# Covering an aromatic strand: a nanobody against an Erwiniaceae endonuclease

## The site and the starting interface

How does a binder cover a strand that is greasy on its face but polar along its backbone? That is the problem posed by this target, an endonuclease from the Erwiniaceae. Its strand runs F34, F35, L36, G37, T38. Nearby lie two tyrosines, Y52 and Y53, and a more polar edge with T9 and N31. A good partner must bury the rings and still satisfy the backbone.

Target sequence: MGKYYYVNTKAGSAGVYRVHTAHCPSLPSLNDRFFLGTFYAPLDAIKQARKYYAYAEGCKTCCPQRKNKEKIIKNQSVTTIMPSC

The binder is a nanobody, a single antibody domain with three variable loops, CDR1 to CDR3. Numbering is sequential along each chain, not an antibody scheme.

Starting binder sequence: QVQLQESGGGLVQAGGSLRLSCAASERSYIIIGMGWFRQAPGREREFLAQIWWDNGITYYAESVKDRTTISRDNAKNTVYLEMNNLNADDTGIYFCAALMRRRGTGEPPPLYWGQGTQVTVSS

Computed backbone of the complex, before any changes:
């Protein structure tokens, strides 16, 4: 099942724009977030955010790191690696 | 400076419809996406709808999705909100927001807000 994702439109202290699921305890306020879409995996949401925020990364709470990831789809815009949020 | 100009607010009768527009007037910027929000008296601002500019994909708040349509006119840099079957709970200030950045840059786009337009639903 896909989840709703948002990007924080304000960078954190390291210049990173965090990506969150809609129910994340650390979800930014309405004024500081923008809806990315519905995705099955955090990597897909992060790739969408990176179209506009080169230094976008997943929130470590709602986008937990996964061990070495398999390719998702060979012909989609989604690439071969699913990093943690 | 980016400016967003909302229009189309005012007094409407319960059961009626509203159609709002919001134009982004700054030619040196590109629009990535736009959305609509509202704030009723004494309540927090709430999300209503959003549209991505390049592909037209839309997202709606569950509470209003059955009577709300967001659309865009790329040539006019304008987003529209249509909402039907209005009731008193729809009274409030309606805000436009836009994710935009300067043309020809790779800068991370900030989120810009309009000043809002009042919609009042009479019963």
């Amino acid at each position: 099942m896909g989840k709703y994702y948002y990007v924080n439109t304000k960078a954190g202290s390291a210049g990173v724009y965090r990506v969150h699921t809609a129910h994340c305890p650390s979800l930014p306020s309405l004024n500081d977030r923008f809806f990315l879409g519905t995705f099955y995996a955090p990597l897909d949401a992060i790739k969408q955010a990176r179209k506009y925020y080169a230094y976008a990364e997943g929130c470590k709470t709602c986008c937990p790191q996964r061990k070495n990831k398999e390719k998702i789809i060979k012909n989609q815009s989604v690439t071969t690696i699913m990093p943690s949020c | 400076q980016v400016q967003l100009q909302e229009s189309g607010g005012g007094l409407v009768q319960a059961g009626g419809s509203l159609r709002l527009s919001c134009a982004a007037s700054e030619r040196s910027y590109i629009i990535i996406g736009m959305g609509w929000f509202r704030q009723a008296p004494g309540r927090e601002r709430e999300f209503l709808a959003q549209i991505w500019w390049d592909n037209g994909i839309t997202y709606y708040a569950e509470s209003v999705k059955d009577r709300t349509t967001i659309s865009r006119d790329n040539a006019k840099n304008t987003v529209y909100l249509e909402m039907n079957n209005l009731n008193a709970d729809d009274t409030g200030i309606y805000f436009c927001a836009a994710l935009m950045r300067r043309r020809g840059t790779g800068e991370p786009p900030p989120l810009y807000w309009g000043q809002g337009t009042q919609v009042t639903v009479s019963s």

Every structure here, and every mutation's effect, is computed, not measured at the bench.

In the starting model, the binder's W52 and L99 pack on the target's F34, while its Q50 also hydrogen-bonds to the backbone of F35. The binder's P108 and P109 cover Y17, Y52 and Y53. Each trial below is compared with the parent sequence, meaning the best design so far.

## Three loops around F34

Q: Trial 1 changes a CDR1 glycine beside the target's F34. Is the G33->Y variant predicted to hold on to the target more tightly?

A: Seemingly not; its predicted grip loosens greatly, and the parent sequence stays. G33 makes only slight contact with F34. The tyrosine that replaces it is not placed with confidence. A likely reason is size: a large ring goes where there was no side chain at all.

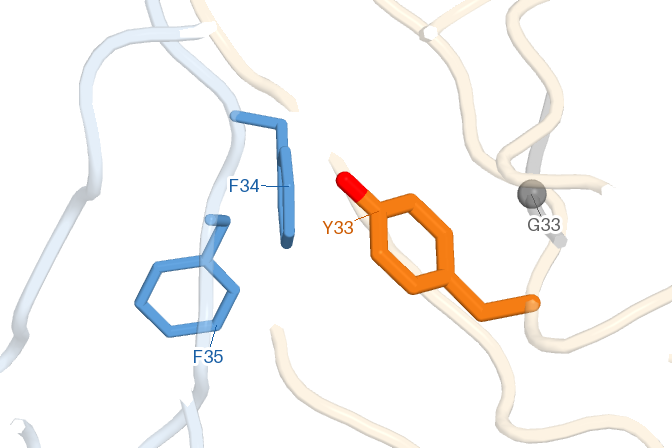
Close-up of G33->Y, with the old side chain in gray, the new one in orange and the target's F34 and F35 in blue. These views use one predicted model apiece and draw its polar contacts as dashes; the text goes by what most predictions agree on, which may be fewer bonds.

Q: Trial 2 pairs a CDR2 mutation with one in CDR3. Can you tell me, please, whether predicted binding to the target gets worse or better with the D54->I + P108->I variant?

A: Much worse, most likely, so neither mutation is kept. In the parent sequence, D54 lightly touches the target's Y52, and P108 packs on Y17 and Y53. Neither isoleucine settles into a trustworthy position. P108 has more contact to lose, but the trial cannot divide the blame.

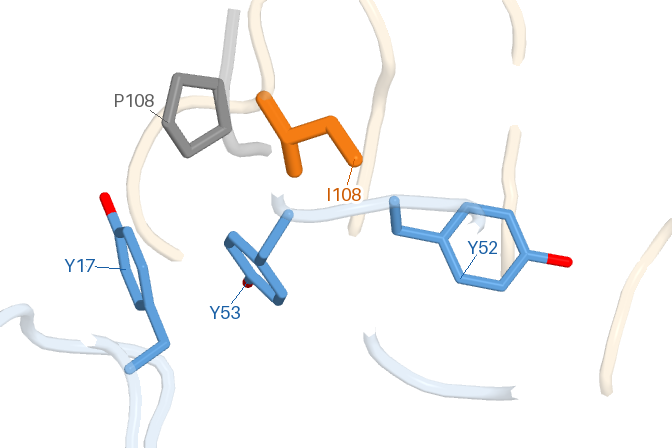
Close-up of P108->I, with the target's Y17, Y52 and Y53.

Q: Trial 3 again joins CDR2 and CDR3. I'd be much obliged if you could tell me whether D54->E + L99->Y improves the predicted affinity of this binder for the target.

A: No, predicted affinity drops steeply, and the parent sequence is unchanged. D54 touches the target's Y52 only lightly, and glutamate keeps its negative charge. L99 packs on F34, a greasy match. With both new side chains poorly defined in the model, the loss cannot be pinned on either one.

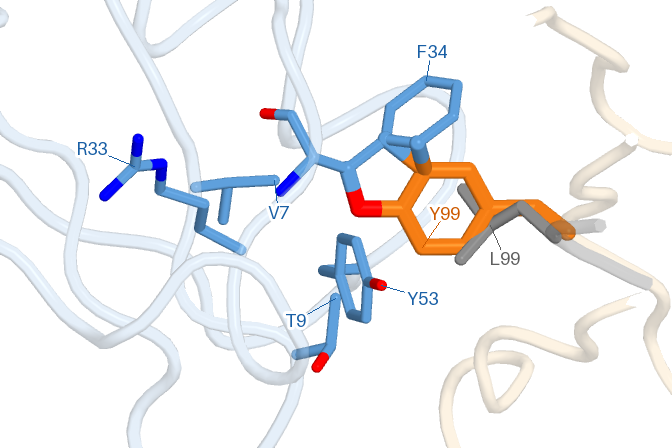
Close-up of L99->Y, with the target's V7, T9, R33, F34 and Y53.

## The flanks: F35, T9 and the tyrosine pair

Q: Trial 4 changes a CDR2 tyrosine that lies against the target's F35. Is the Y59->H variant predicted to hold on to the target more tightly?

A: Seemingly not; its predicted grip stays similar, and the parent sequence keeps its tyrosine. Y59 packs on F35. Histidine does too, and also reaches the target's Y4. Both side chains are flat aromatic rings, which may be why the exchange costs so little.

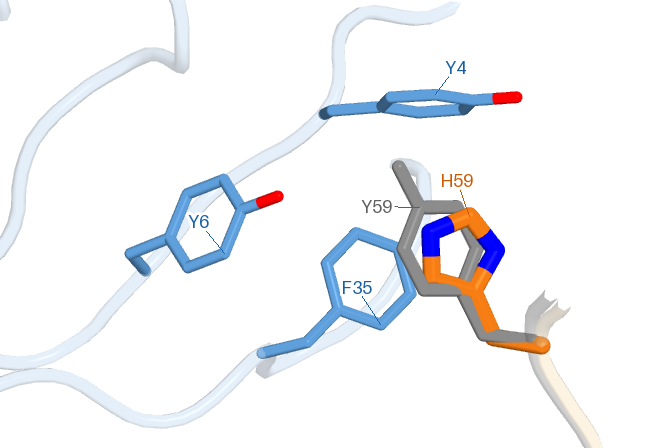
Close-up of Y59->H, with the target's Y4, Y6 and F35.

Q: Trial 5 moves to a CDR3 arginine near the target's K51 and Y52. Can you tell me, please, whether predicted binding to the target gets worse or better with the R101->Y variant?

A: Better, most likely, and Y101 joins the parent sequence. The arginine only grazes K51 and Y52, and the tyrosine has no lasting contact with the target. The gains appear elsewhere: the binder's R45 forms a hydrogen bond to N31, and its L111 now packs on T9 as well as F34. Why a change at 101 should bring these about is not clear from the contacts.

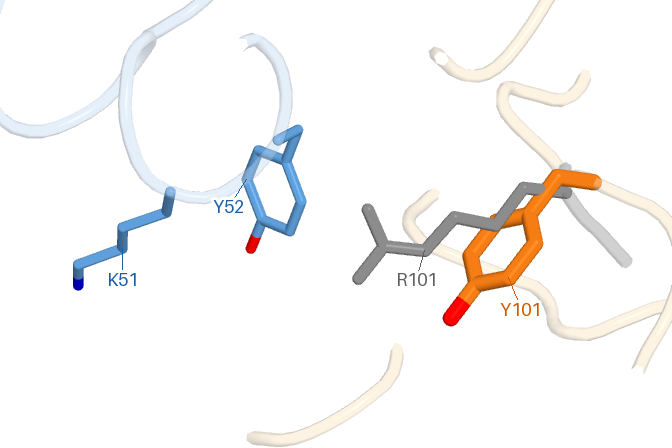
Close-up of R101->Y, with the target's K51 and Y52.

Q: Trial 6 takes up that CDR3 leucine, which lies between the target's T9 and F34. I'd be much obliged if you could tell me whether L111->Y improves the predicted affinity of this binder for the target.

A: No, predicted affinity drops sharply, and L111 stays. The contacts alone do not explain it, because tyrosine packs on the same two residues, T9 and F34, as leucine did. Tyrosine is larger and carries a hydroxyl group, so a poorer fit is a reasonable guess.

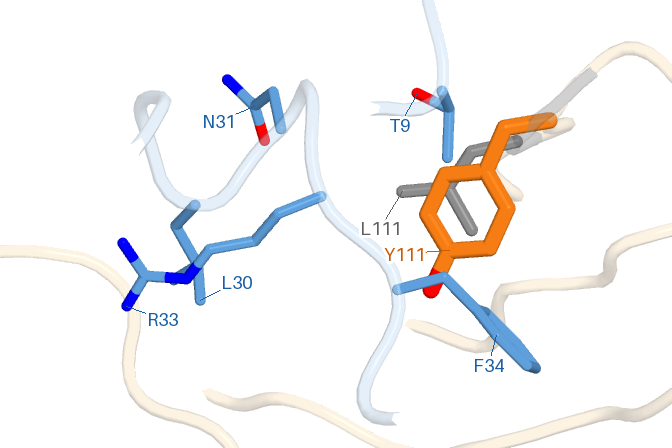
Close-up of L111->Y, with the target's T9, L30, N31, R33 and F34.

Q: Trial 7 changes the CDR2 tyrosine and a CDR3 proline together. Is the Y59->Q + P109->M variant predicted to hold on to the target more tightly?

A: Seemingly not; its predicted grip loosens a great deal, and both parent residues remain. Y59 packs on the target's F35 and G37. P109 packs on Y52 and Y53, and its backbone hydrogen-bonds to Y53. The model gives no dependable position for either replacement. Glutamine lacks an aromatic ring, which may matter beside F35, but the methionine could be just as much at fault.

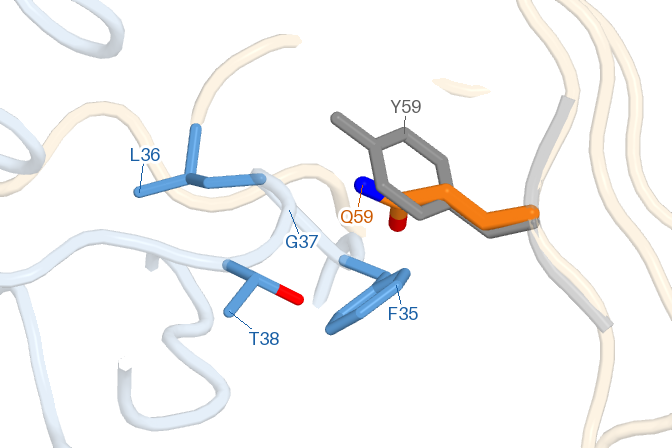
Close-up of Y59->Q, laid onto the earlier design's pose, with the target's F35, L36, G37 and T38.

## From the CDR1 tip to N31

Q: Trial 8 changes two neighbours in CDR1. Can you tell me, please, whether predicted binding to the target gets worse or better with the I32->W + G33->H variant?

A: Far worse, most likely, and the parent sequence stands. I32 packs on the target's Y52, and G33 lightly touches F34. Neither new ring is modelled with certainty. Both mutations add bulk, so crowding is a plausible cause, though the two are not separated here.

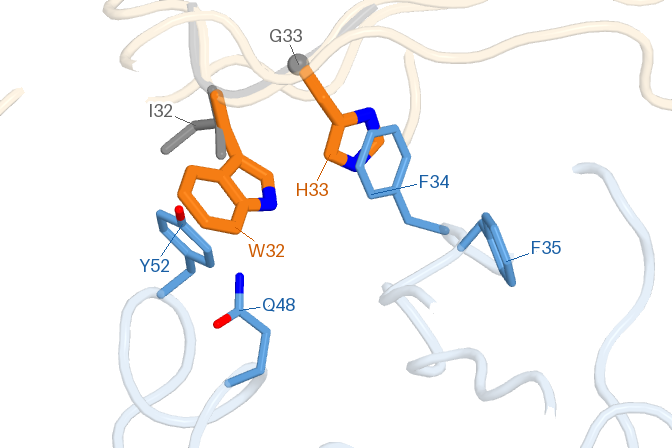
Close-up of I32->W + G33->H, laid onto the earlier design's pose, with the target's F34, F35, Q48 and Y52.

Q: Trial 9 pairs the CDR2 tyrosine with the CDR3 leucine. I'd be much obliged if you could tell me whether Y59->W + L111->V improves the predicted affinity of this binder for the target.

A: No, predicted affinity falls heavily, and nothing is carried forward. Y59 covers the target's F35 and G37, while L111 covers T9 and F34. The model is unsure where either new side chain goes. Tryptophan is larger than tyrosine and valine smaller than leucine, so both surfaces change size at once, and the fault could lie with either.

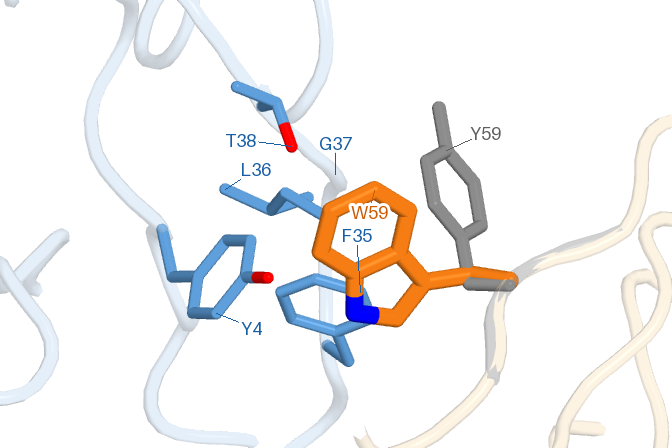
Close-up of Y59->W, laid onto the earlier design's pose, with the target's Y4, F35, L36, G37 and T38.

Q: Trial 10 combines a CDR2 glutamine with the same leucine. Is the Q50->F + L111->V variant predicted to hold on to the target more tightly?

A: Seemingly not; its predicted grip weakens severely, and the parent sequence is kept. Q50 packs on the target's F34 and F35, and its side chain hydrogen-bonds to the backbone of F35. Phenylalanine cannot make that side-chain bond, a probable cost. Still, L111 changes too, and neither new residue has a reliable place in the model.

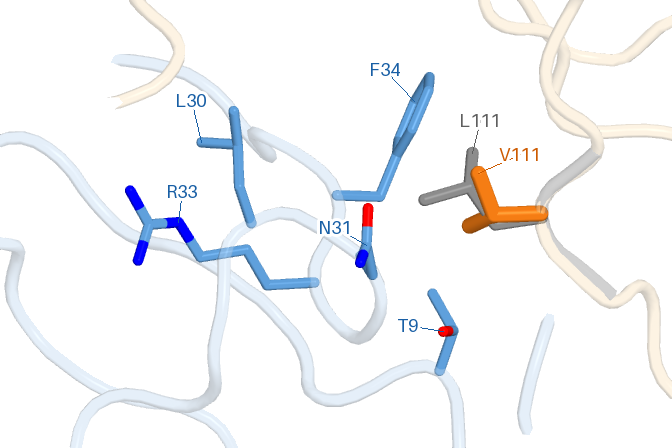
Close-up of L111->V, laid onto the earlier design's pose, with the target's T9, L30, N31, R33 and F34.

Q: Trial 11 changes one residue in CDR2 and one in CDR3, neither in steady contact with the target. Can you tell me, please, whether predicted binding to the target gets worse or better with the N55->S + P110->K variant?

A: Better, most likely, and S55 and K110 both enter the parent sequence. Neither new residue gains a steady contact of its own. Nearby, the binder's L111 now packs on N31 as well, while R45 loses its hydrogen bond to N31. That mixed exchange does not explain the gain, nor does it show which mutation matters.

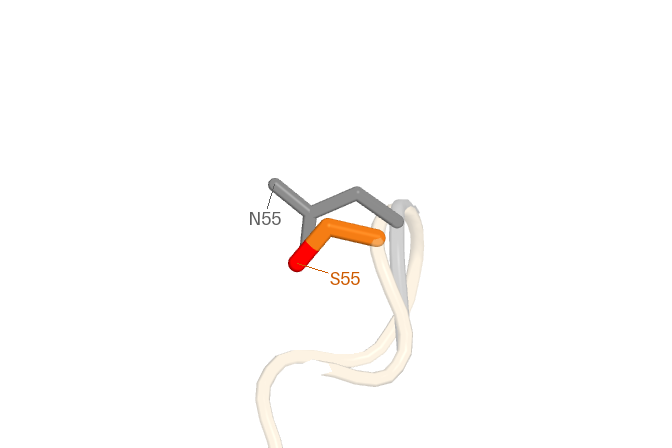
Close-up of N55->S, with no target residue close enough to be drawn.

Q: Trial 12 puts an acid at the CDR3 leucine. I'd be much obliged if you could tell me whether L111->D improves the predicted affinity of this binder for the target.

A: No, predicted affinity drops dramatically, and L111 is retained. In the parent sequence, the leucine packs on the target's T9, N31 and F34. The aspartate has no well-defined position. A charged group is a poor substitute for a greasy one beside F34, which probably accounts for much of the loss.

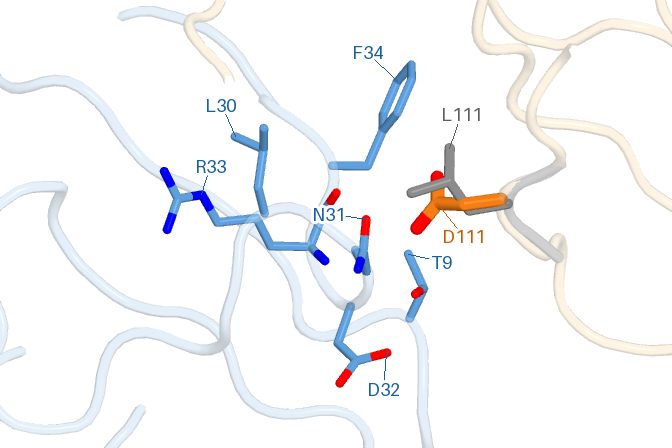
Close-up of L111->D, laid onto the earlier design's pose, with the target's T9, L30, N31, D32, R33 and F34.

## Position 52 and its neighbours

Q: Trial 13 changes a CDR2 tryptophan over the target's strand and returns CDR3 position 101 to arginine. Is the W52->F + Y101->R variant predicted to hold on to the target more tightly?

A: Seemingly yes, and F52 and R101 are carried forward. The binder's F52 still packs on F34 and L36 but gives up the target's Y52. Position 101 has no steady contact before or after. Elsewhere, I32 now reaches F34, and Y59 hydrogen-bonds to the backbone of T38, while L111 leaves T9 and F34 but keeps N31. The smaller ring may allow a better fit, though the trial does not isolate it.

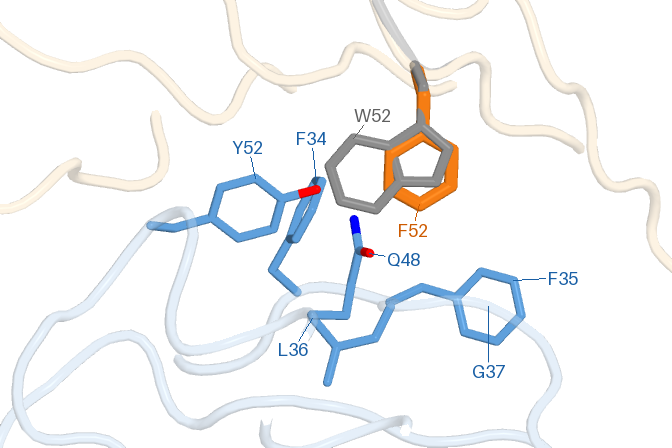
Close-up of W52->F, with the target's F34, F35, L36, G37, Q48 and Y52.

Q: Trial 14 works on CDR1 and CDR2 together. Can you tell me, please, whether predicted binding to the target gets worse or better with the G33->Y + F52->R variant?

A: Considerably worse, most likely, so G33 and F52 stay. The new Y33 does pack on the target's F34 and Y52. But R52 gives up F34 and L36 for faint contact with Q48 and Y52, and the binder's I32 and Y59 lose their newly won contacts with F34 and T38. Trading a greasy ring for a charge over F34 and L36 probably hurts, but Y33 may contribute.

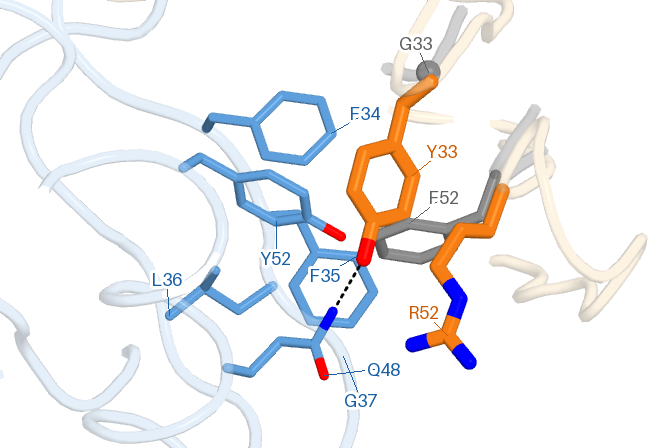
Close-up of G33->Y + F52->R, with the target's F34, F35, L36, G37, Q48 and Y52.

Q: Trial 15 again spans CDR1 and CDR2. I'd be much obliged if you could tell me whether G33->I + Y59->F improves the predicted affinity of this binder for the target.

A: No, predicted affinity drops by a wide margin, and the parent sequence holds. I33 packs on the target's F34, but the binder's I32 and F52 lose that residue, F52 shifting to F35. F59 keeps F35 and gains Y4, yet loses G37 and the bond to T38. Added bulk at 33 may have displaced its neighbours, though the two mutations are not separated.

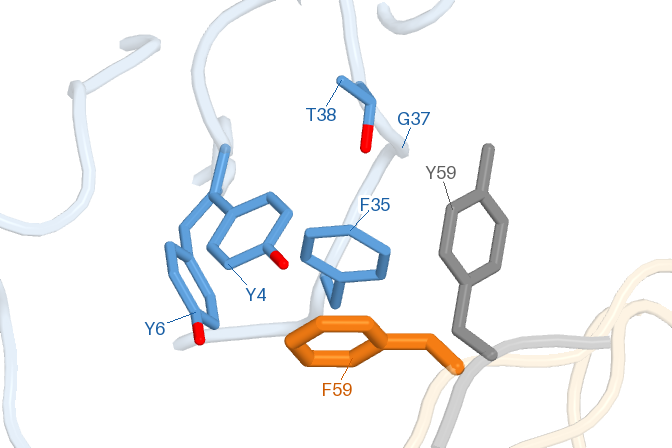
Close-up of Y59->F, with the target's Y4, Y6, F35, G37 and T38.

Q: Trial 16 pairs that same CDR2 mutation with one at a CDR3 proline. Is the Y59->F + P109->N variant predicted to hold on to the target more tightly?

A: Seemingly not; its predicted grip stays similar, and the parent sequence is left alone. F59 keeps the target's F35 and G37 but, without a hydroxyl, cannot make the side-chain bond to T38. N109 keeps its backbone bond to Y53 and adds a side-chain bond to the backbone of Y52. P108 loses Y17 and Y53, while L111 regains T9. Gains and losses may roughly cancel.

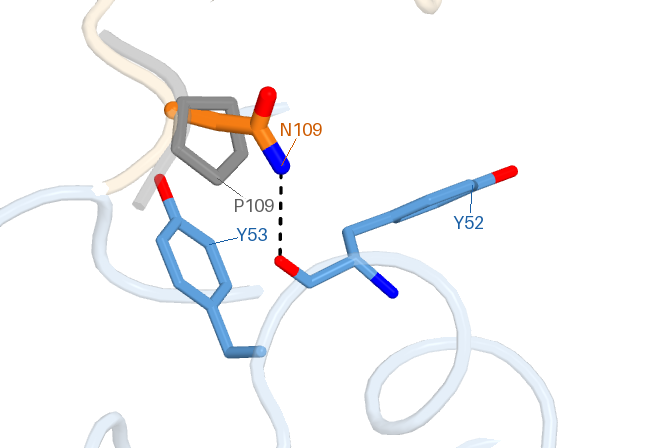
Close-up of P109->N, with the target's Y52 and Y53.

## Between L36 and the N31 edge

Q: Trial 17 alters CDR2 over the strand and CDR3 at its edge. Can you tell me, please, whether predicted binding to the target gets worse or better with the F52->V + L111->H variant?

A: Markedly worse, most likely, and neither mutation is adopted. H111 gains hydrogen bonds to the target's T9 and to the backbone of N31, so more contacts do not mean a better prediction. Meanwhile V52 keeps F34 but loses L36, and Y59 gives up G37 and T38 for Y4 and Y6. The loss of the ring at 52 may be part of the cost.

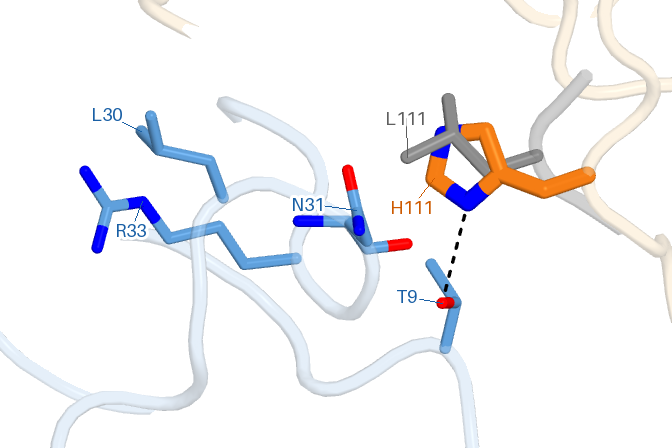
Close-up of L111->H, with the target's T9, L30, N31 and R33.

Q: Trial 18 makes two changes in CDR3. I'd be much obliged if you could tell me whether P108->R + L111->F improves the predicted affinity of this binder for the target.

A: No, predicted affinity declines badly, and P108 and L111 remain. R108 still packs on the target's Y17 and Y53. F111 exchanges N31 for F34, and the binder's W113 gains a hydrogen bond to N31. Nothing in these contacts accounts for so large a drop. Both new side chains are bulkier than the old, which may strain the loop.

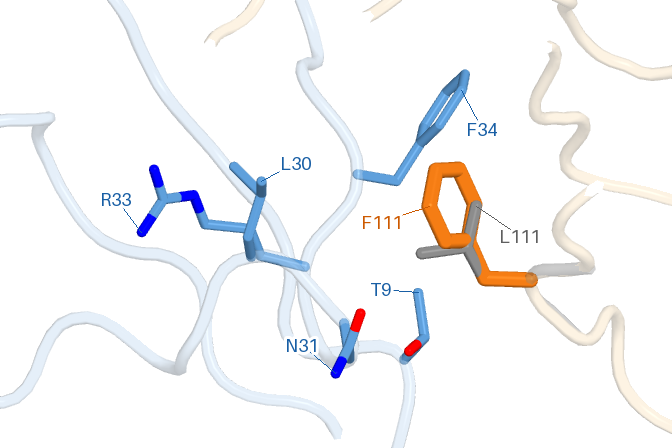
Close-up of L111->F, with the target's T9, L30, N31, R33 and F34.

Q: Trial 19 returns to CDR1 and CDR2. Is the G33->V + F52->Y variant predicted to hold on to the target more tightly?

A: Seemingly not; its predicted grip slackens greatly, and the parent sequence stays in place. V33 packs on the target's F34. The binder's new Y52 hydrogen-bonds to the backbone of L36 and packs on the target's own Y52, but no longer covers F34 or the side of L36. I32 also loses F34, and Y59 loses T38. The new contacts seemingly do not repay the lost greasy ones, though the share of each mutation is unknown.

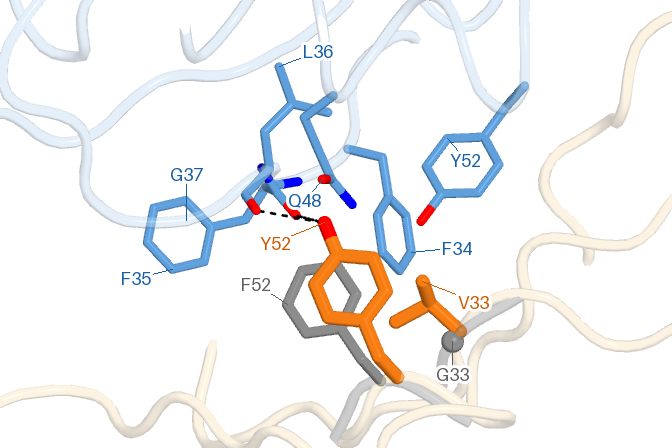
Close-up of G33->V + F52->Y, with the target's F34, F35, L36, G37, Q48 and Y52.

## What this target wants from a binder

The overall best is the parent sequence that emerged from trial 13. It differs from the start by W52->F, N55->S and P110->K, since position 101 ends as arginine again, and it is predicted to bind far better than the start.

Final binder sequence: QVQLQESGGGLVQAGGSLRLSCAASERSYIIIGMGWFRQAPGREREFLAQIFWDSGITYYAESVKDRTTISRDNAKNTVYLEMNNLNADDTGIYFCAALMRRRGTGEPPKLYWGQGTQVTVSS

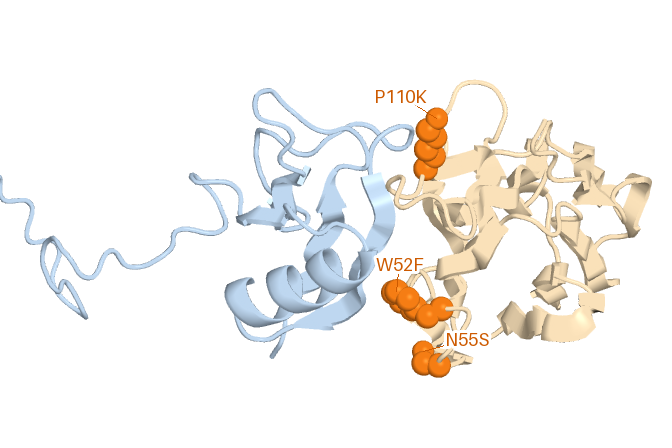
The whole final complex, with the target in pale blue, the binder in pale orange and the side chains that differ from the start as orange spheres.

The predictions favor a greasy, well-fitted cover over the target's F34 and L36. At position 52, phenylalanine sits in the best design; arginine, valine and tyrosine all come with large losses, though always beside a second mutation. Position 33 favors glycine. Tyrosine alone is predicted to be much worse there, and every larger side chain tried in a pair fares badly too, even when it touches F34.

Position 111 favors leucine. Tyrosine and aspartate each fail alone in the predictions, while valine, histidine and phenylalanine fail only in company, so their own cost is less certain. Position 59 favors an aromatic ring over F35: histidine is about neutral, and phenylalanine is tolerated in one pair. Glutamine and tryptophan appear only in losing pairs.

Keeping Q50, with its side-chain bond to the backbone of F35, looks prudent, as do L99 on F34 and P108 on Y17 and Y53, but each was tested only alongside another change. P109 seems replaceable by asparagine, which keeps the backbone bond to Y53; methionine remains doubtful. Positions 55, 101 and 110 make no steady contact in the best design, so their influence stays unexplained.

Above all, the predictions advise against adding bulk at 33 or charge at 111, and against counting contacts as proof of a better fit.